# A helical minibinder against an archaeal SRPBCC protein

A tryptophan marked one edge of this site, on a target helix flanking a sheet rich in aromatic side chains. The target was an SRPBCC family protein from a Euryarchaeota archaeon, and the binder had 67 residues and three helices. Every structure and binding effect here came from computation, with nothing measured.

Target sequence: MIRLQMEDVFPLSLEGLWELLHAHMDEGGLHEIHPSVLRGRLVREGGTVEYMGRTFPREKVVERAYRIGGRSVTTTWNYRIEPPDRYAYDVTFPNGSTIRFDNRYASAAGGTLVKTTAEISLKRIPPFVARWVVRRSLDRSDREDLAYSKRQIRS

Starting binder: MKKKRLDFIFKKQINLIEYLAGLDKKTMEKIFEAMEEEMKEELGDKFDDDIKKLFKELKDIMSNIYN

Predicted complex (target, then binder):
């Protein structure tokens, strides 16, 4: 199992962040977030919590099918939603591998402090190999962040 | 009017999930090649035939997990 800790300050108020999360609770916002997803299906919701006059499910289970190359990969997402300070979920892949994200939020200067713990368990793979898998994904993400920043500066 | 996008909040999380969903034999082979090359650089002469054999065995096992 690989554990990562990440933090950032997102330039939205805590309330603004939760408005955005609420607006994208259904599958309607999925294409803006996950362009590789073929479909999403709400399996169930459980419980409710009220925040800012909005109703959030406490728990939600969603199936999402990804198109990767010429194949479809169906994942199961299990959410725990605890406004204003926690938005957590795990993803189960077809081979039984999992990734868990625990996102913790607090108001901060400049917006919202986001602290994330990620826990990755790749089935039948030693942790040192799994670390390299994760490193390769993060290296790709960092290259994309740099390209985006360059475009913002030039504009 | 700038559109607020949830992908900026979850970009790294989304990228990692998509990468894991896309793991296949070819991708795993590339990862093992990168691991071996970095280990050769770190160990130099200490990267011996026993370590080479270990990487070969691991590559074979892990490749059989993925298509």
């Amino acid at each position: 199992m690989i554990r990562l800790q990440m933090e950032d300050v997102f330039p939205l108020s805590l309330e603004g962040l939760w408005e955005l999360l609420h607006a994208h609770m259904d599958e309607g916002g999925l294409h803006e977030i996950h362009p590789s997803v073929l479909r999403g299906r709400l399996v169930r919701e459980g419980g409710t919590v009220e925040y800012m006059g909005r109703t959030f499910p406490r728990e939600k289970v969603v199936e999402r099918a990804y198109r990767i190359g010429g194949r479809s990969v169906t994942t199961t997402w299990n959410y725990r939603i605890e406004p204003p300070d926690r938005y957590a979920y795990d993803v189960t892949f077809p081979n039984g591998s999992t990734i868990r994200f625990d996102n913790r939020y607090a108001s901060a200067a400049g917006g919202t402090l986001v602290k994330t713990t990620a826990e990755i368990s790749l089935k039948r793979i030693p942790p040192f190999v799994a670390r390299w898998v994760v490193r390769r994904s993060l290296d790709r993400s960092d290259r994309e962040d740099l390209a985006y920043s360059k475009r913002q500066i030039r504009s | 009017m700038k559109k607020k996008r949830l992908d900026f909040i979850f970009k790294k999380q989304i990228n990692l999930i998509e990468y894991l969903a896309g793991l296949d034999k070819k991708t795993m082979e590339k990862i093992f090649e990168a691991m071996e090359e970095e280990m050769k650089e770190e160990l130099g002469d200490k990267f011996d035939d026993d370590i080479k054999k270990l990487f070969k065995e691991l590559k074979d096992i892990m490749s059989n997990i993925y298509n």

Each trial mutated the best design so far, called the reference.

## The first helix and the target's sheet

Trial 1 combined Q13→G and E18→I. The binder's Q13 had hydrogen-bonded to target Y89 and N103, and its E18 to target S36. Scoring placed predicted binding far below the reference. No reliable pose emerged, perhaps because neither replacement could form those side-chain bonds and glycine tends to loosen helices.

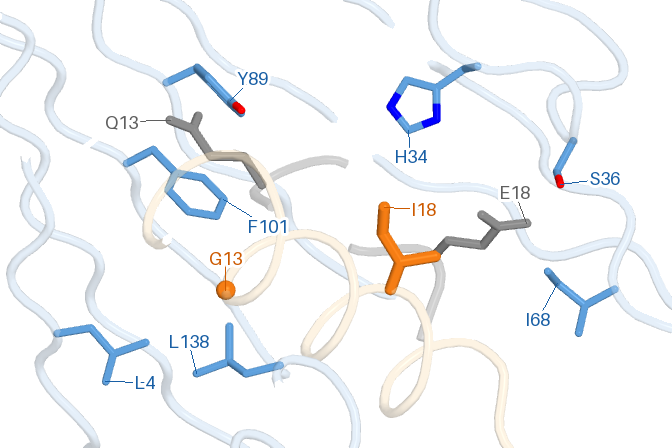
E18→I and Q13→G overlaid on the earlier pose near target S36, Y89 and F101, with old side chains gray, new ones orange and target residues blue. Each close-up shows one of several predicted models, with close polar atoms joined by dashes; some don't hold up in repeat predictions, and the text doesn't count them.

Trial 2 made F8→K and I14→A, where the binder had rested against target Y148 and H34, respectively. With these mutations, it was predicted to bind better, and it became the reference. Alanine still reached H34, while lysine found no lasting partner and the binder's K12 lost its salt bridge to target D142. The contacts did not explain the gain.

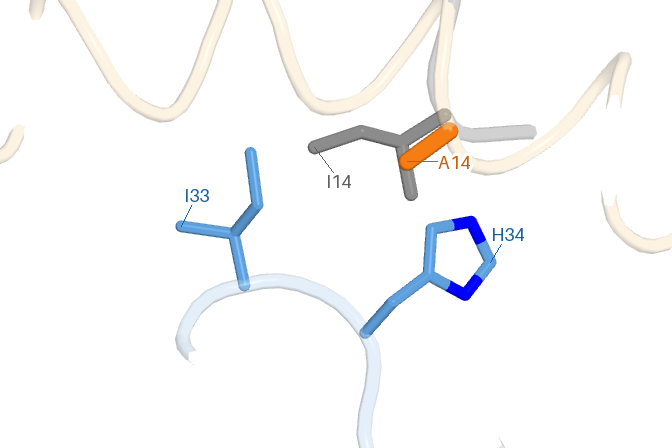
I14→A beside target I33 and H34.

Trial 3 brought D7→G, I9→T and F10→Q. The old residues had touched target I33, target F10 and V114, and target L21 and Y87, in that order. Recognition was expected to continue about unaltered, so the reference stayed. Threonine shifted to target M6 and E7, and the other two only grazed the surface, suggesting that this stretch tolerated less hydrophobic residues.

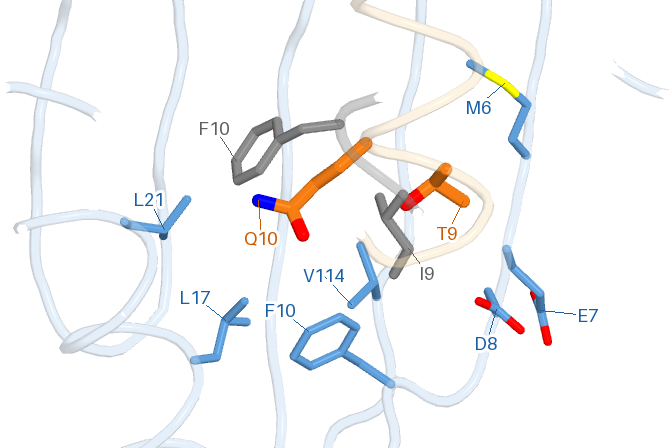
F10→Q and I9→T among target M6, E7, F10, L21 and V114.

Trial 4 tested I9→L, A14→E and L16→I, whose predecessors lay against target F10 and V114, H34, and I99, respectively. The calculation put the variant level with the reference, and it was set aside. Glutamate hydrogen-bonded to target H31 and Y66, isoleucine moved to target L138, and leucine met target F10 and L17. Apparently one set of contacts had been traded for another of similar worth.

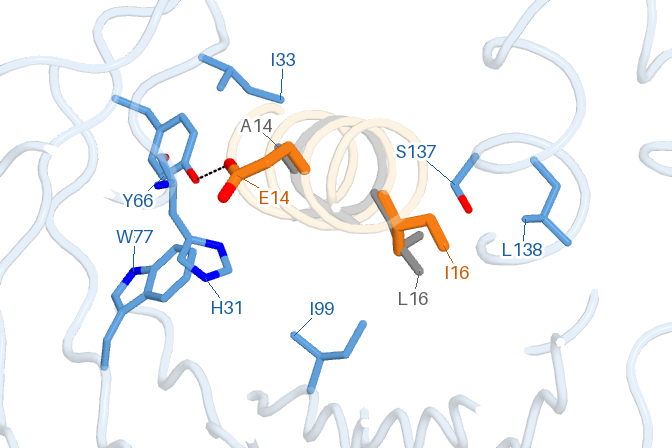
L16→I and A14→E near target H31, Y66, I99 and L138.

Trial 5 introduced I9→R, I17→H and L23→Y. The binder's I9 had touched target F10 and V114, its L23 target V133, and its I17 a cluster of target Y66, W77, Y89, V91, F93 and F101. So mutated, the binder was predicted to bind far worse. It had no dependable pose. A polar histidine plausibly suited that hydrophobic cluster poorly, although the other mutations could have contributed.

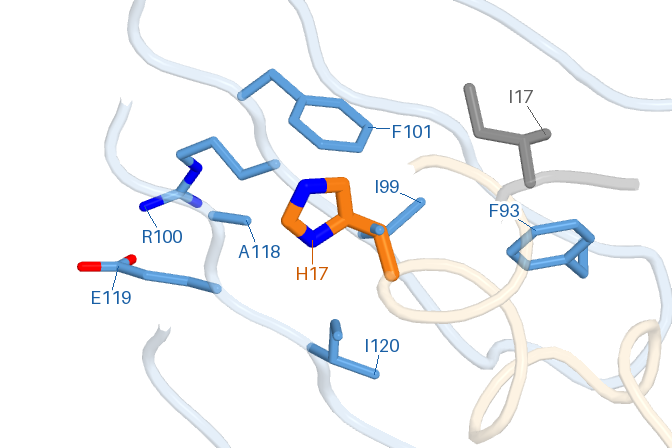
I17→H overlaid on the earlier pose near target F93, I99 and F101.

Trial 6 made D7→F, F10→H and A21→V, at positions touching target I33, L21 and Y87, and Y66 and F93, respectively. Predicted recognition deteriorated. Yet phenylalanine added target H24, histidine hydrogen-bonded to target Y105, and valine added target I68 and V73. The binder's Y19 slipped off target R136, so the extra bulk may have displaced the helix.

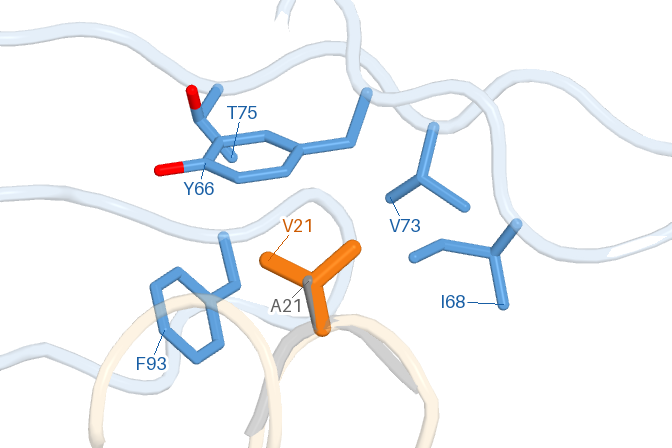
A21→V among target Y66, I68, V73 and F93.

Trial 7 revisited D7→G and I9→T, which removed side chains touching target I33, F10 and V114, and added L20→I where the binder met target F93 and I99. The prediction ranked it above the reference, and all three were carried forward. Isoleucine also reached target L122, and threonine sat against target V114 and T116. Set beside trial 3, this suggested that either isoleucine fitted better or F10→Q had earlier masked a benefit.

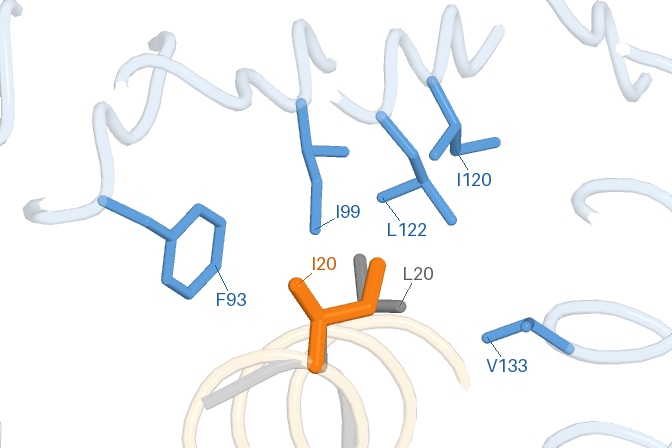
L20→I among target F93, I99, I120 and L122.

## The outer helices and the chain ends

Trial 8 combined E38→P, I65→H and Y66→W. The binder's E38 had touched target W132 and paired with R135, its I65 had leaned on target R124, and its Y66 had brushed target N95 and I125. With these in place, it was expected to bind about equally well, and the reference stood. Tryptophan spread across target N95, S97, L122 and I125, and histidine hydrogen-bonded to target R71. Proline lost the salt bridge and may have strained its helix, offsetting those gains.

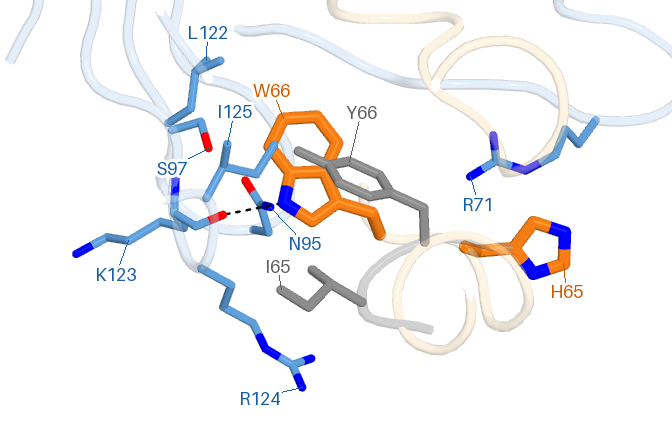
Y66→W and I65→H near target R71, N95, L122 and I125.

Trial 9 made M1→V, L6→E and Y19→G. The binder's M1 had grazed target Y148, L6 had touched target I33, and Y19 had covered target V133, R136 and S137. Modelled recognition remained much the same, and nothing was kept. All three replacements made little or no contact, but the binder's N15 and L16 picked up target S141 and L138, possibly compensating.

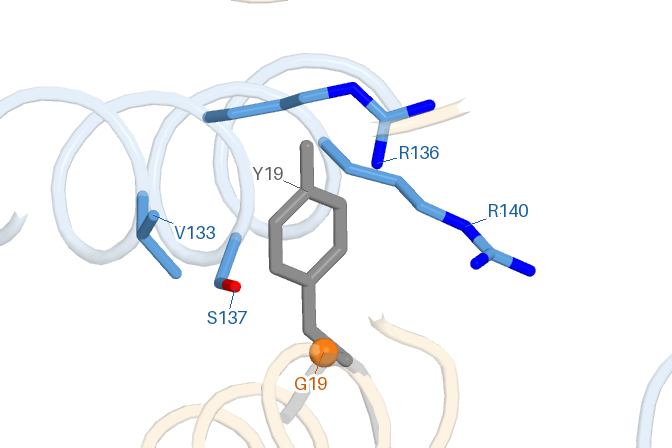
Y19→G opposite target V133, R136, S137 and R140.

Trial 10 paired R5→E with T27→G. Arginine had formed a salt bridge with target D145, while threonine had no regular partner. Predicted binding came out level with the reference, which was retained. Neither new residue held the target, but the binder's M1 and K3 gained backbone hydrogen bonds to target E32, hinting that this loop could settle in several ways.

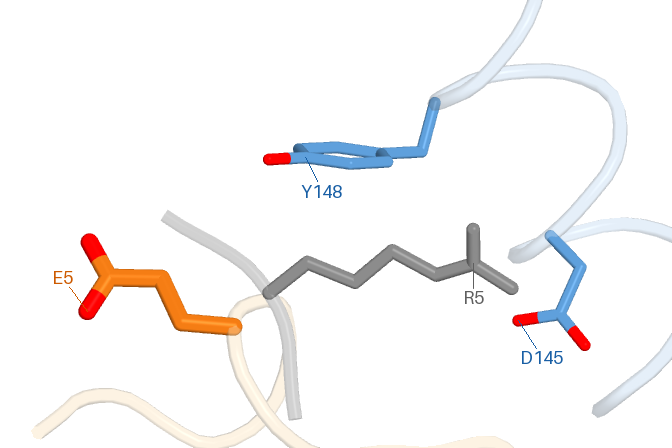
R5→E near target D145 and Y148.

## The middle of the first helix and the end of the third

Trial 11 tested Q13→L, E18→N and Y66→H. The binder's Q13 had hydrogen-bonded to target Y89, N103 and T116, its E18 to target S36, and its Y66 had skimmed target N95 and I125. With these mutations, predicted binding was far worse. No trustworthy pose remained. Leucine probably left the glutamine's polar partners unsatisfied, but as in trial 1, position 18 had changed too.

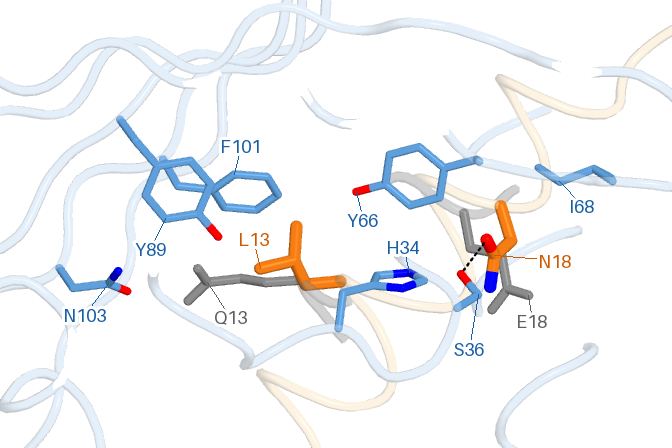
Q13→L and E18→N overlaid on the earlier pose near target S36, Y89, F101 and N103.

Trial 12 brought I20→M, I65→V and Y66→K. The binder's I20 had nestled against target F93, I99 and L122, I65 against target R124, and Y66 lightly against target N95 and I125. Recognition was expected to deteriorate sharply. Methionine kept its neighbours and added target I120, but valine scarcely reached R124 and lysine held nothing. A looser C-terminal end or a poorer fit at position 20 could have been responsible.

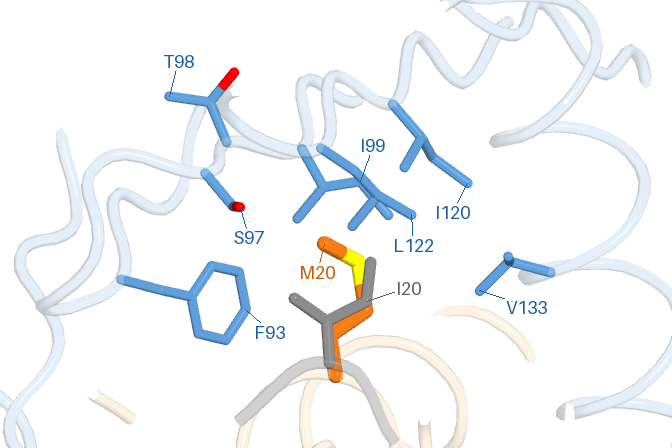
I20→M among target F93, I99, I120 and L122.

Trial 13 made E18→S, M28→K and I65→E. The old residues had, respectively, hydrogen-bonded to target S36, brushed target I125, V129 and V133, and rested on target R124. Scoring left predicted binding far beneath the reference. Serine lost the bond, and both new charged residues merely grazed the R124 region. Charges may have suited that largely hydrophobic patch badly, though E18 had again been replaced.

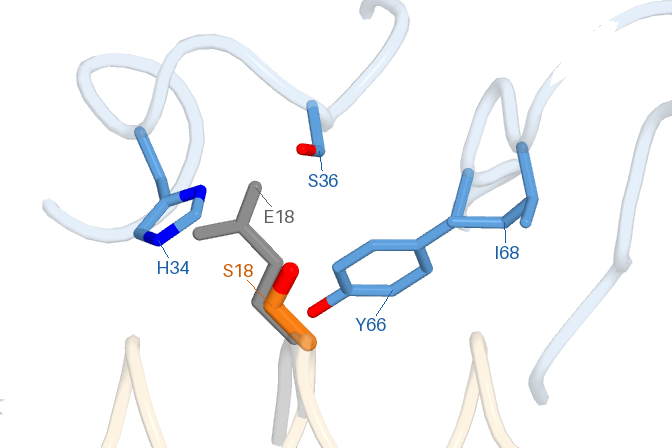
E18→S near target H34, S36 and Y66.

Trial 14 combined K11→L, Y19→M and I65→A. The binder's K11 had just reached target E144 and D145, Y19 had lain on target V133, R136 and S137, and I65 on target R124. The resulting binder was predicted to bind worse. Leucine touched target S141 and D145, methionine lost V133, and alanine hardly met R124. Since position 19 had tolerated glycine, suspicion fell more on the other two.

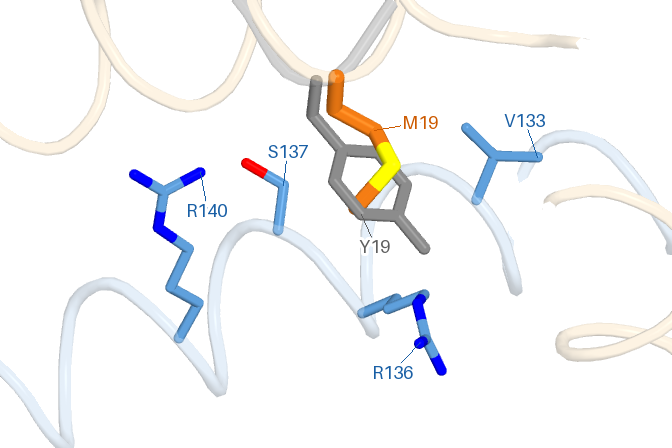
Y19→M opposite target V133, R136 and S137.

## Around the target's acidic helix

Trial 15 made R5→E, K11→R and F32→L. The binder's R5 had paired with target D145, K11 had grazed target E144 and D145, and F32 had touched target V129. Computed recognition improved, and this became the reference. R11 took over the D145 salt bridge and lay against target Y148, while the binder's K3 paired with target E144 and leucine kept V129. Arginine's reach offered a likely explanation, though no trial isolated it.

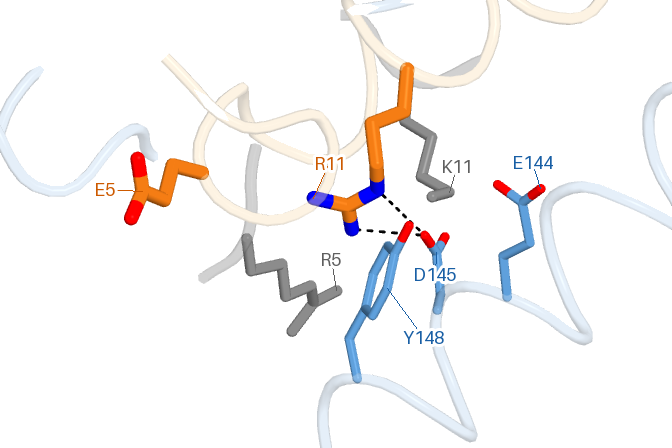
K11→R and R5→E near target E144, D145 and Y148.

Trial 16 tested K3→L, Y19→I and I65→A. The binder's K3 had paired with target E144 and touched I33, Y19 had covered target V133, R136 and S137, and I65 had met target R124. The prediction placed it below the reference. Leucine moved to target L20, isoleucine kept only S137, and alanine still touched R124. The lost salt bridge may have mattered, as may I65→A, shared with trial 14.

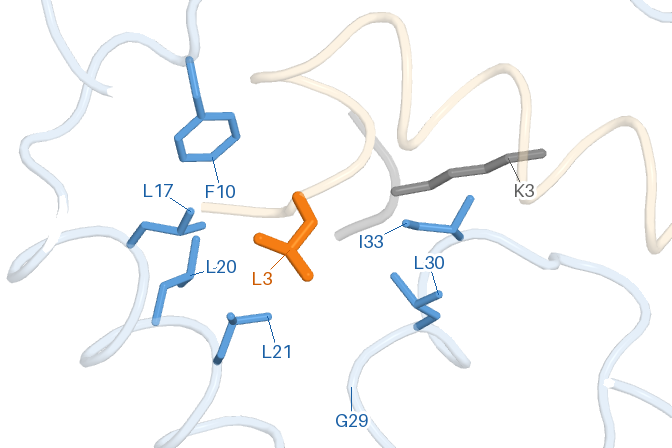
K3→L, with the old binder overlaid on the new pose, near target L20, L21 and I33.

Trial 17 paired Q13→M with L16→R. Glutamine had bonded to target Y89, N103 and T116, and leucine had sat among target I99, F101 and I120. Once these were made, the binder was expected to bind far worse. No credible pose was found, plausibly because a polar network was lost just as a charge entered a hydrophobic patch.

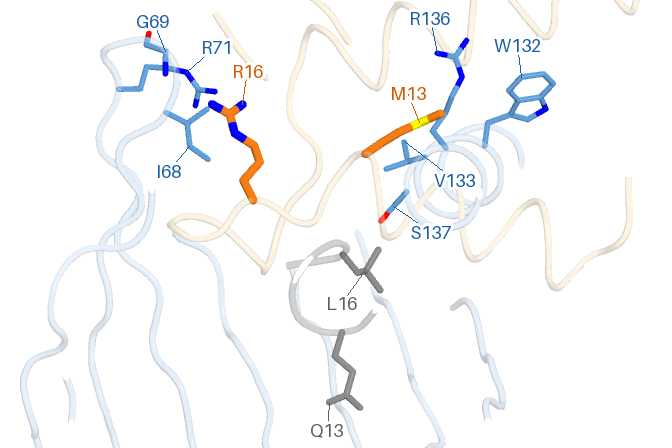
L16→R and Q13→M overlaid on the earlier pose, with target I68, R71, W132 and R136 drawn.

## What the target wants

The best design came from trial 15, with predicted binding far better than the start and a confidently modelled interface. It carried R5→E, D7→G, F8→K, I9→T, K11→R, I14→A, L20→I and F32→L.

Final binder: MKKKELGKTFRKQANLIEYIAGLDKKTMEKILEAMEEEMKEELGDKFDDDIKKLFKELKDIMSNIYN

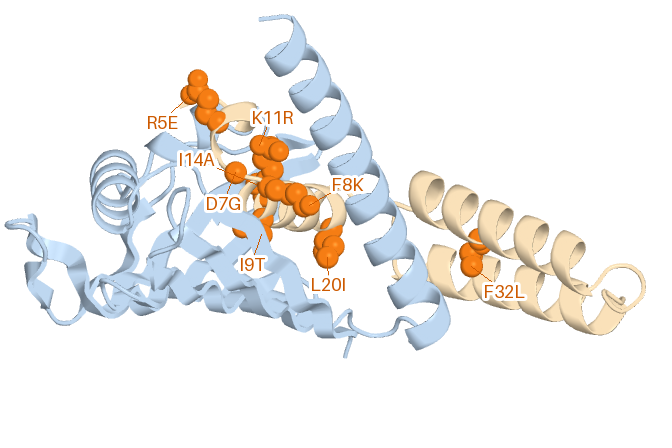
The final complex, with the target pale blue, the binder pale orange and side chains that differ from the start as orange spheres.

Because mutations always came in groups, the lessons remained inferences. The predictions favored a first helix presenting aliphatic side chains at 16, 17 and 20 to the hydrophobic surface around target F93, I99 and F101, with small alanines at 14 and 21. They favored glutamine at 13 for target Y89, N103 and T116, and glutamate at 18 for target H34, S36 and R140. Every variant replacing either fared far worse.

Around that core, they favored positive residues at 3, 11 and 12 facing target E144, D145 and D142, hydrophobic second-helix residues against target V129, W132 and V133, and isoleucine at 65 beside target R124. Positions 5 to 10 and 19 appeared more forgiving. The predictions argued against polar or charged residues in the hydrophobic patches, against removing the central hydrogen bonds, and against assuming that more contacts meant a better design.